Q: The target is a galectin from Actinopterygii.

Target sequence: MAEIEQPTENGLYVGVIKGGLKPAMRLIVMGIVDPQPRSISMNLTCNSNEEEKDVGLQVLVNFLDRTVIRNSKVSGTWGKEEKSIPYFPFAGGEPFKMEIFCEHQQFRILVDGQPLCGFTHRIKELQSINVLQISGDMRLTKVA

Starting minibinder: SLEQDAAEEANFVGATKEGIVLYLQVLQELKQEGIDEELLARSKQKIKNNGYTLPEAIPAYKAMLPNVKRAKNQ

Predicted starting complex, target first:
Amino acid sequence: MAEIEQPTENGLYVGVIKGGLKPAMRLIVMGIVDPQPRSISMNLTCNSNEEEKDVGLQVLVNFLDRTVIRNSKVSGTWGKEEKSIPYFPFAGGEPFKMEIFCEHQQFRILVDGQPLCGFTHRIKELQSINVLQISGDMRLTKVA
Amino acid sequence: SLEQDAAEEANFVGATKEGIVLYLQVLQELKQEGIDEELLARSKQKIKNNGYTLPEAIPAYKAMLPNVKRAKNQ
């Protein structure tokens, strides 16, 4: 599980997933949304020697249009965005818990215990996905 | 009320005498700074339901203080 660390340059939280992702792993992100937020970004990335690191999953929360966009980045190219959600679960100033379950075929995402969305794996070498990055208009309180 | 806040702490995992004192102090500070009561109530419910232990809940409430102080100055 990733550890909470101090922000790096540009306010980015970085956690290492020892051994990379495996099916049945659950990542937990808890935080407090800023009062007038614009966006929050959560990325599961592949640490490599390449200048452009692959992104197995990006979860981009946009408060202005109330979307939660999921995507991947492979060899410098972003794929097709997935936007479908049953409701927008974030609110300014409020705490949240996001759970990202890594299943054999997909990521499954819950917020505050409620199902939100899925994302079929595009990077299938799950153990290569070994960094969790969090940034945006929130204060991180727990990563596990 | 103080009694309600203390009763909530009896339900936290990891509660200690020191932790309970710190929790009550942070809640009192939020109230003194004028936190919106509905926001506080929703936040308490979420922190309880999302599985925070008491040592985890204290910094979560502390993370709300800058927001409350910023709103007070507007």
């Amino acid at each position: 599980m990733a550890e909470i660390e101090q922000p790096t340059e540009n306010g980015l939280y970085v956690g290492v997933i020892k051994g990379g992702l495996k099916p049945a792993m659950r990542l937990i992100v808890m935080g407090i949304v800023d009062p007038q937020p614009r966006s929050i970004s959560m990325n599961l990335t592949c640490n490599s020697n390449e200048e452009e690191k692959d992104v197995g999953l990006q979860v981009l929360v946009n408060f202005l249009d109330r979307t939660v966009i999921r995507n991947s980045k492979v060899s410098g190219t972003w794929g097709k965005e997935e936007k479908s959600i049953p409701y927008f679960p974030f609110a300014g100033g409020e705490p949240f818990k996001m759970e990202i379950f890594c299943e054999h075929q997909q990521f499954r995402i819950l917020v505050d215990g409620q199902p939100l969305c899925g994302f079929t794996h595009r990077i299938k070498e799950l153990q290569s996905i070994n960094v969790l990055q969090i940034s945006g208009d929130m204060r991180l309180t727990k990563v596990a | 009320s103080l009694e309600q806040d203390a009763a909530e702490e009896a339900n936290f995992v990891g509660a200690t005498k020191e932790g309970i004192v710190l929790y009550l102090q942070v809640l009192q500070e939020l109230k003194q700074e004028g936190i919106d009561e509905e926001l506080l109530a929703r936040s308490k419910q979420k922190i309880k339901n999302n599985g925070y232990t008491l040592p985890e809940a204290i910094p979560a409430y502390k993370a709300m203080l800058p927001n409350v102080k910023r709103a007070k100055n507007q």

A: All structures and binding effects described here are computed predictions, not laboratory measurements.

Q: The first round makes the substitution R42Y in the binder's third helix. How does it fare?

A: It comes out far behind the starting design in the prediction. R42 lies against the target's E94 and forms a salt bridge with it. With tyrosine, the binder has no reliable placement on the target, plausibly because a neutral ring cannot replace that charge pairing.

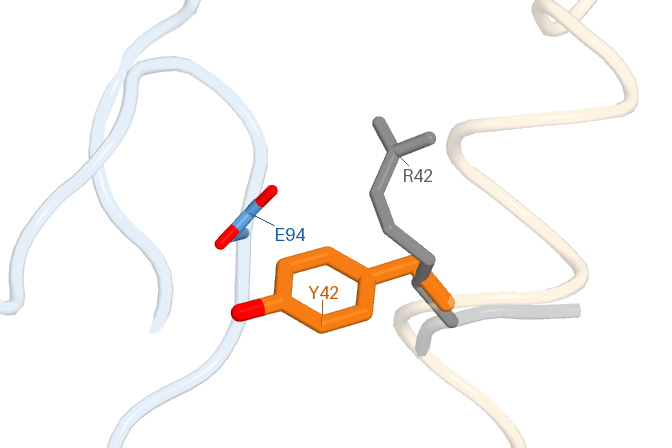
R42Y is shown with the old side chain in gray, the new one in orange and the target's E94 in blue. Each close-up shows one of several predicted models, with close polar atoms joined by dashes; the text counts only contacts that most of the models share.

Q: What about Y52R, in the loop after that helix?

A: It is predicted to bind much worse. Y52 rests on the target's M30 and hydrogen bonds to its T141, whereas the arginine variant finds no convincing fit. An aromatic ring probably suits the nonpolar methionine better than a flexible, charged side chain does.

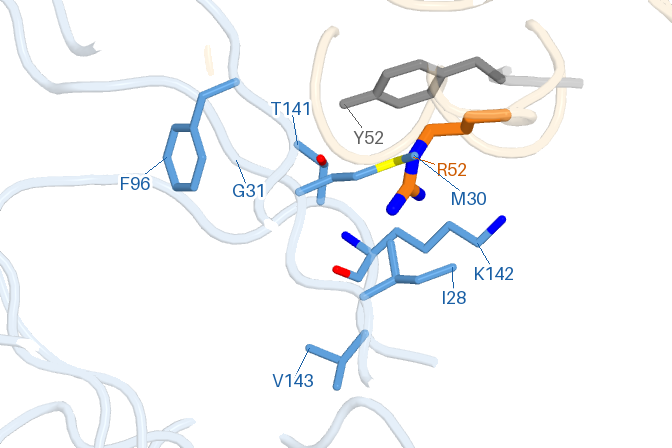
Y52R is laid onto the earlier design's pose, near target residues including M30, F96 and T141.

Q: How does the loop substitution D36S do?

A: It is predicted to boost binding greatly, and this variant becomes the parent sequence. Neither aspartate nor serine makes steady contact with the target. Elsewhere, binder E56 gains contact with target M30, and binder A63 with target I32. Binder N50 stops resting against target K97, and binder Y52 loses its hydrogen bond to target T141. The effect seems indirect, perhaps through the loop adjusting how the helices sit.

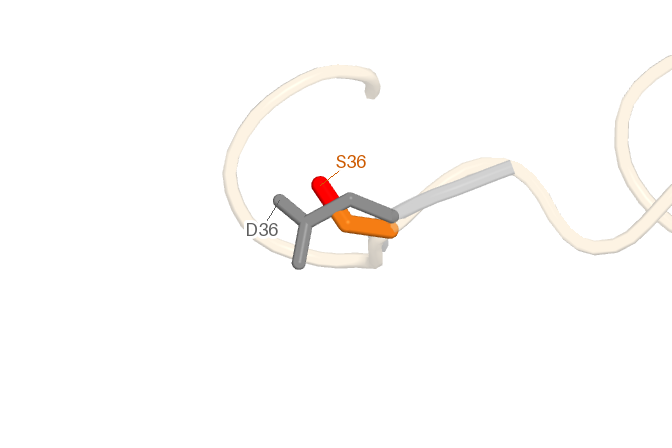
D36S is shown with no target residue close enough to draw.

Q: And N11G, in an earlier loop?

A: That comes out behind the parent sequence in the prediction. Position 11 has no lasting target contact before or after, so the contacts do not explain the result. Glycine may make the loop too flexible.

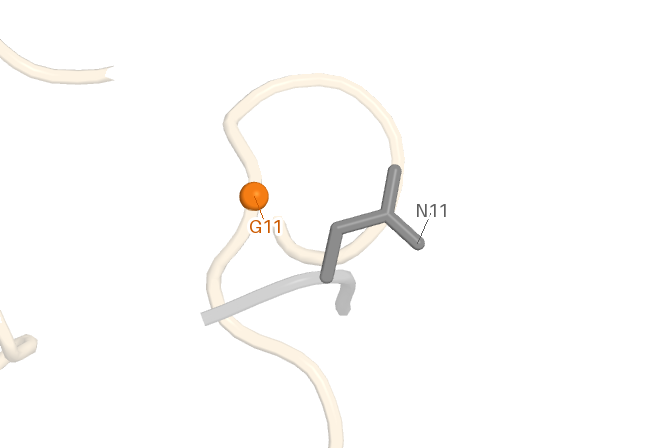
N11G is shown with the old binder laid onto the new pose and no target residue within drawing range.

Q: What does reversing a charge with K17E in the second helix do?

A: It is computed to be unfavorable. Neither lysine nor glutamate steadily touches the target here, so the interface offers no direct explanation.

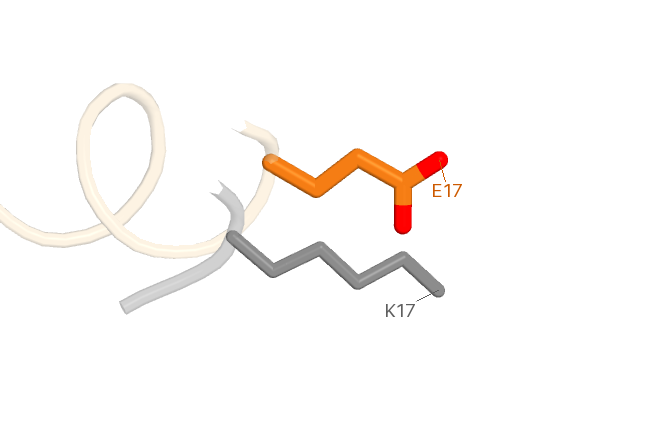
K17E appears without any nearby target residue.

Q: How does K46Q in the third helix turn out?

A: It is predicted to diminish binding sharply. K46 forms salt bridges with the target's E94 and D112, hydrogen bonds to the backbone of its P95, and lies against P95 and D112. The glutamine variant cannot be placed with confidence. Glutamine can donate hydrogen bonds, but it lacks the charge that this acidic spot appears to need.

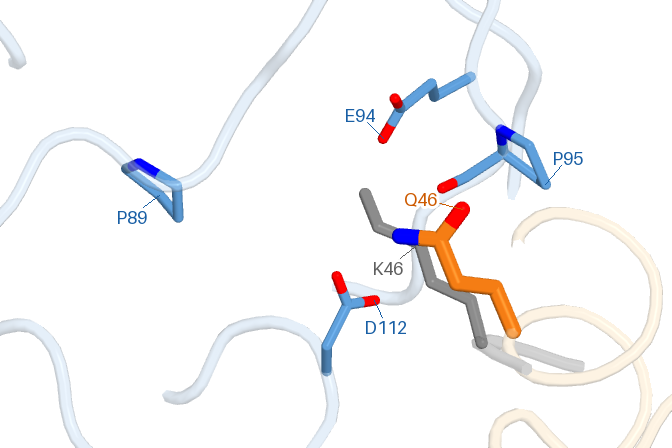
K46Q is shown beside the target's P89, E94, P95 and D112.

Q: Back at binder position 42, what happens with R42H?

A: The prediction puts it far behind. Histidine hydrogen bonds to the target's E94, and binder N50 again leans on target K97, but the salt bridge from position 42 is gone. Together with R42Y, this suggests that arginine's charge and reach matter, since histidine is shorter and mostly neutral.

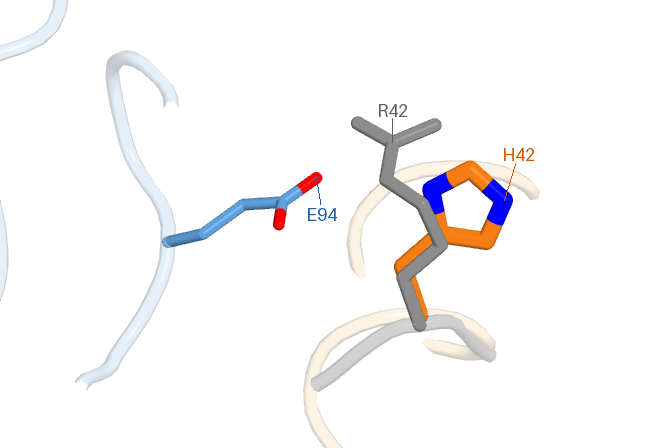
R42H is shown next to the target's E94.

Q: What comes of K46I?

A: It is computed to be highly unfavorable. Isoleucine touches the target's E94 and P95 but makes neither the salt bridges nor the backbone hydrogen bond. Binder L39 also loses target E94 and binder A63 loses target I32, although binder N50 settles against target K97. Nonpolar contact seems a poor replacement for lysine's polar network.

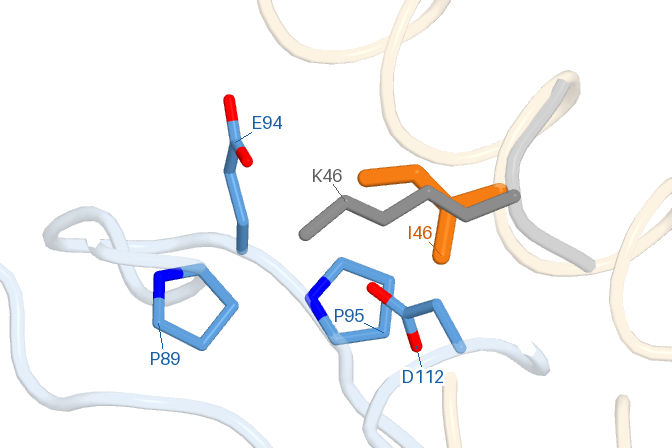
K46I appears with the target's P89, E94, P95 and D112.

Q: And S43V, on the same helix?

A: This variant is predicted to bind worse. Valine sits against the target's P95 just as serine does, but binder L39 loses its contact with target E94. The larger, branched side chain may nudge the helix away from a close fit.

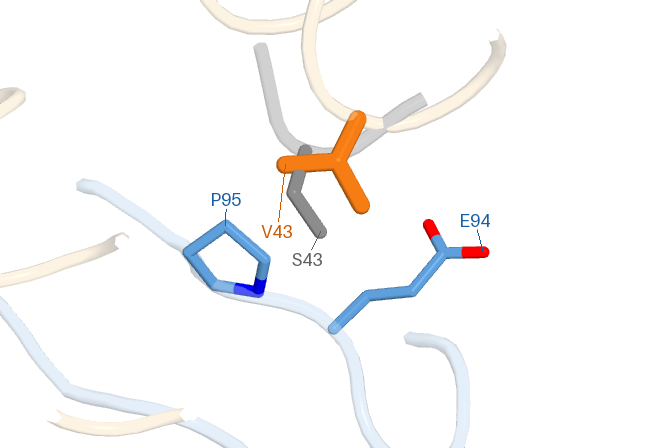
S43V is shown by the target's E94 and P95.

Q: The next round repeats Y52R, now with D36S present. What is the result?

A: Again it comes out far behind in the prediction. In this parent sequence, Y52 contacts the target's M30 without the hydrogen bond to T141, yet arginine still leaves the binding arrangement uncertain. That points to the ring's fit as the likelier source of tyrosine's value.

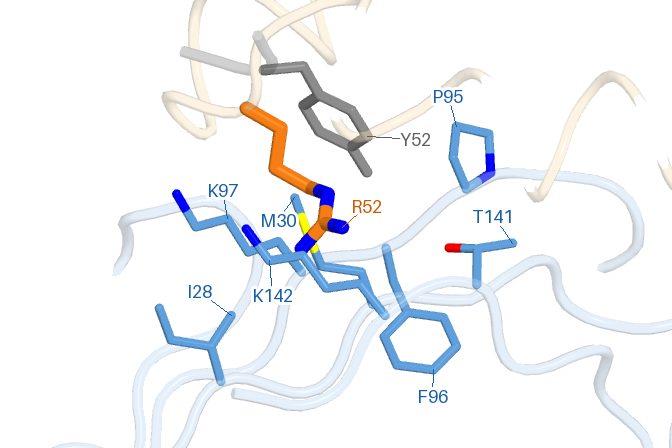
Y52R is overlaid on the earlier design's pose, among target residues including M30, F96 and K97.

Q: What does M64G do in the fourth helix?

A: It is predicted to diminish binding greatly. M64 makes a hydrophobic contact with the target's I32, and with glycine no dependable complex emerges. Removing the side chain probably uncovers that patch, and glycine may also loosen the helix.

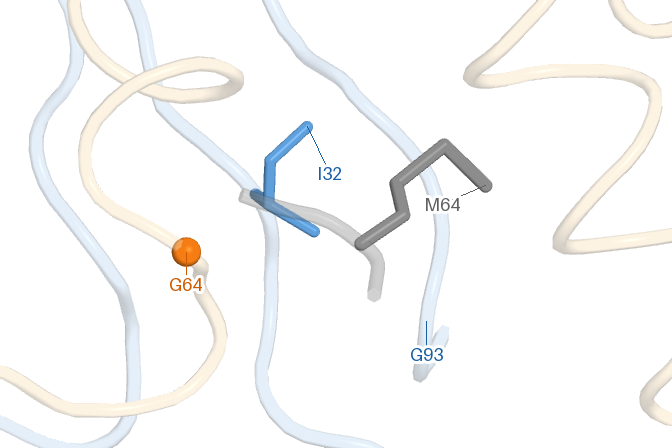
M64G is laid onto the earlier design's pose, beside the target's I32 and G93.

Q: How about K46R?

A: Much worse binding is predicted. Arginine keeps the positive charge, yet the binder has no clear placement. Its broad, flat end group may not fit where lysine's compact amine links the target's E94, D112 and P95 backbone. Taken with glutamine and isoleucine, it suggests that both charge and shape count.

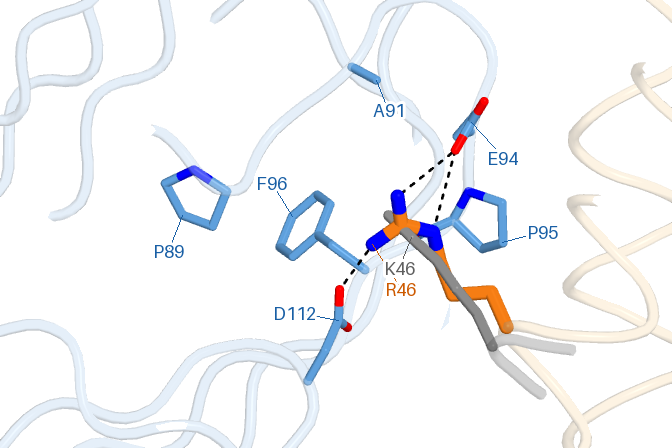
K46R is shown among target residues including E94, P95 and D112.

Q: What happens with E56T in the fourth helix?

A: It is computed to be strongly unfavorable. E56 forms a salt bridge with the target's K142 and lies along both K142 and M30. The threonine variant has no trustworthy fit, likely because a short, neutral side chain supplies neither the reach nor the charge.

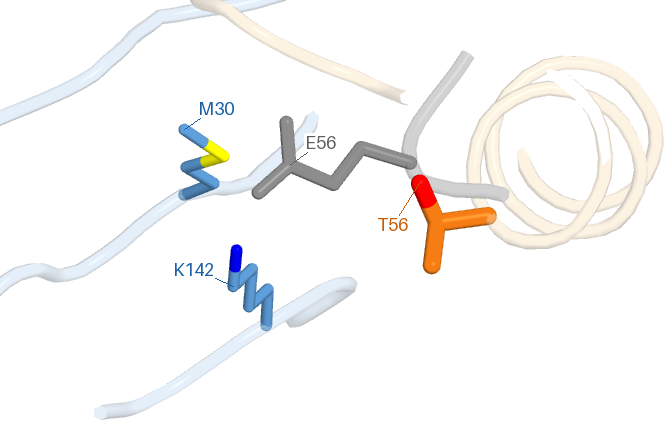
E56T appears beside the target's M30 and K142.

Q: And E56R at the same position?

A: That also falls far behind in the prediction, with no settled position on the target. Arginine has length, but it would bring a positive charge toward the target's K142. Both substitutions are consistent with a need for an acidic side chain here.

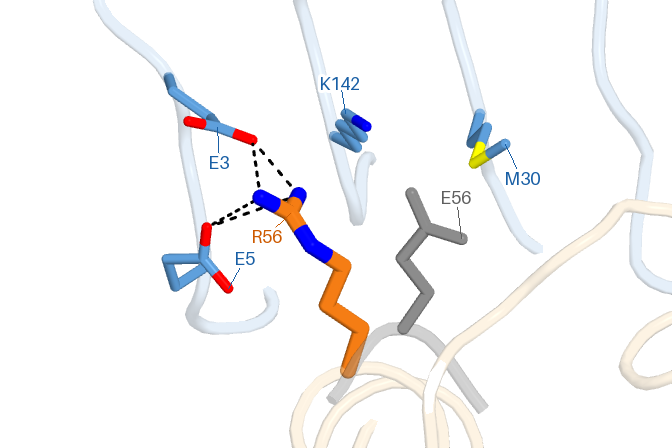
E56R is shown with the target's E3, E5, M30 and K142.

Q: How does N50D fare, in the loop between the third and fourth helices?

A: It is predicted to bind far worse. N50 hydrogen bonds to the target's D112 and, through its own backbone, to the target's K97. Aspartate still touches D112, but both bonds disappear and two negative charges now sit close together. Since the shape hardly changes, repulsion is the likely cause.

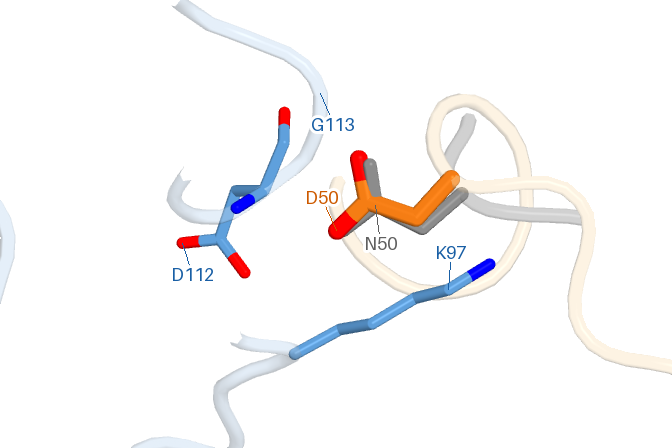
N50D is shown near the target's K97, D112 and G113.

Q: What about A60D in the fourth helix?

A: The computed effect is very unfavorable. A60 only grazes the target's I32 and T141, and the aspartate variant cannot be docked reliably. There is probably little room for a larger side chain, especially a charged one that would have to shed water beside isoleucine.

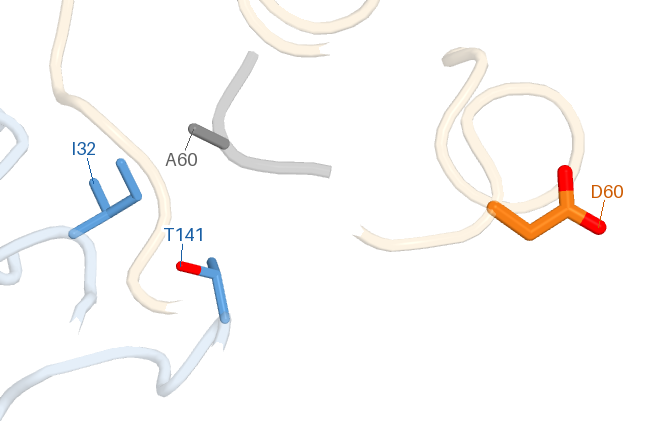
A60D is overlaid on the earlier design's pose, next to the target's I32 and T141.

Q: What does L39R do in the third helix?

A: It comes out a long way behind in the prediction. L39 rests against the target's E94. Arginine could in principle pair with that glutamate, but no well-defined complex results. The contacts leave the reason open, though more positive charge beside the binder's R42 may disturb the existing pairing.

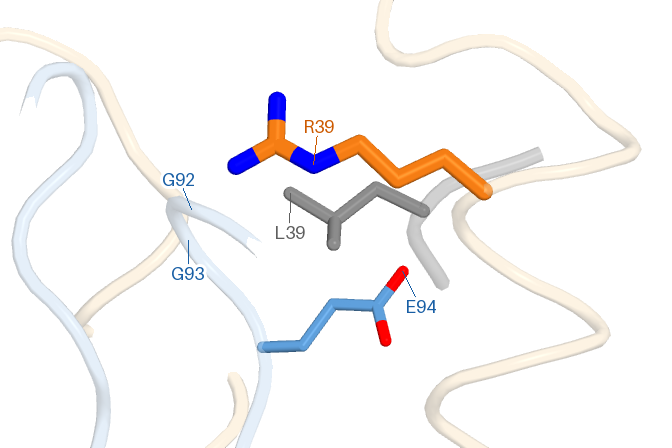
L39R appears with the target's G92, G93 and E94.

Q: How does S43F turn out?

A: It is predicted to diminish binding severely. Serine fits against the target's P95, while phenylalanine leaves the binder without a credible placement. As valine is also unfavorable, though less so, limited space is a reasonable explanation.

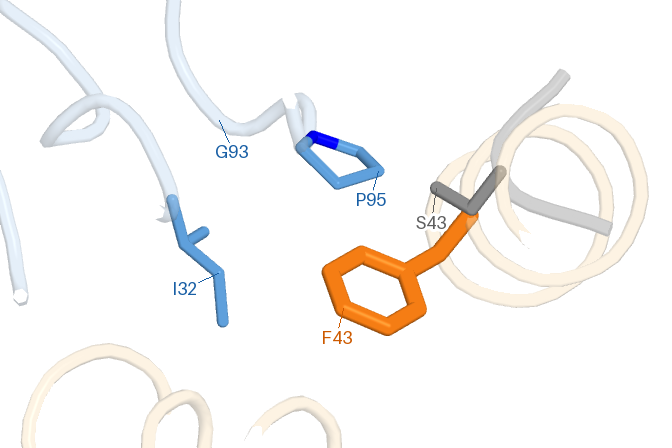
S43F is shown beside the target's I32, G93 and P95.

Q: And P59A in the fourth helix?

A: It comes out ahead in the prediction and joins D36S in the parent sequence. Proline and alanine both just brush the target's T141, and binder N50 loses its hydrogen bond to target D112, so the contacts do not account for the gain. Alanine may make the helix more regular, since it has the backbone amide hydrogen that proline lacks.

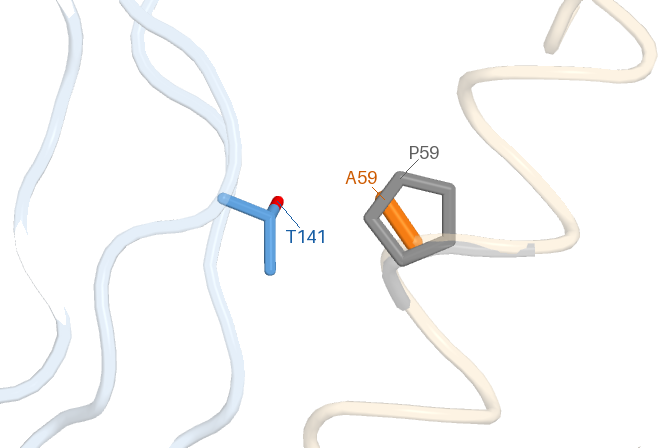
P59A is shown next to the target's T141.

Q: Which design is best overall?

A: D36S+P59A, which is predicted to bind far better than the starting design and has a confidently modelled interface.

Its sequence is: SLEQDAAEEANFVGATKEGIVLYLQVLQELKQEGISEELLARSKQKIKNNGYTLPEAIAAYKAMLPNVKRAKNQ

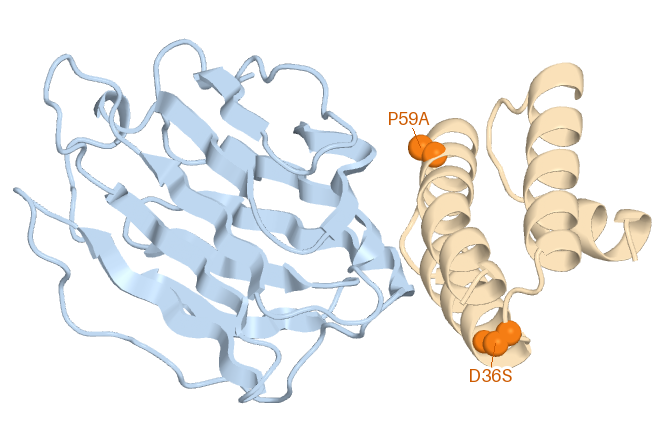
The whole final complex is shown with the target in pale blue, the binder in pale orange and the D36S+P59A side chains as orange spheres.

Q: What does this target want from a binder?

A: The predictions favor matched charges around a small hydrophobic patch on the target's strands. On the binder, that means arginine at 42 for target E94, lysine specifically at 46 for target E94, D112 and the P95 backbone, and glutamate at 56 for target K142. Binder Y52 and M64 provide aromatic and nonpolar cover for target M30 and I32. Leucine is preferred over arginine at 39, and neutral asparagine over aspartate at 50, beside target D112.

They also favor small side chains at binder positions 43 and 60, along with serine at 36 and alanine at 59, which probably act through the binder's own shape. Away from the interface, binder N11 and K17 fare better than the replacements tried. The changes to avoid, by these predictions, are removing or reversing the paired charges, adding bulk at 43, placing aspartate at 50 or 60, placing arginine at 39, 46 or 52, and stripping the side chain from 64.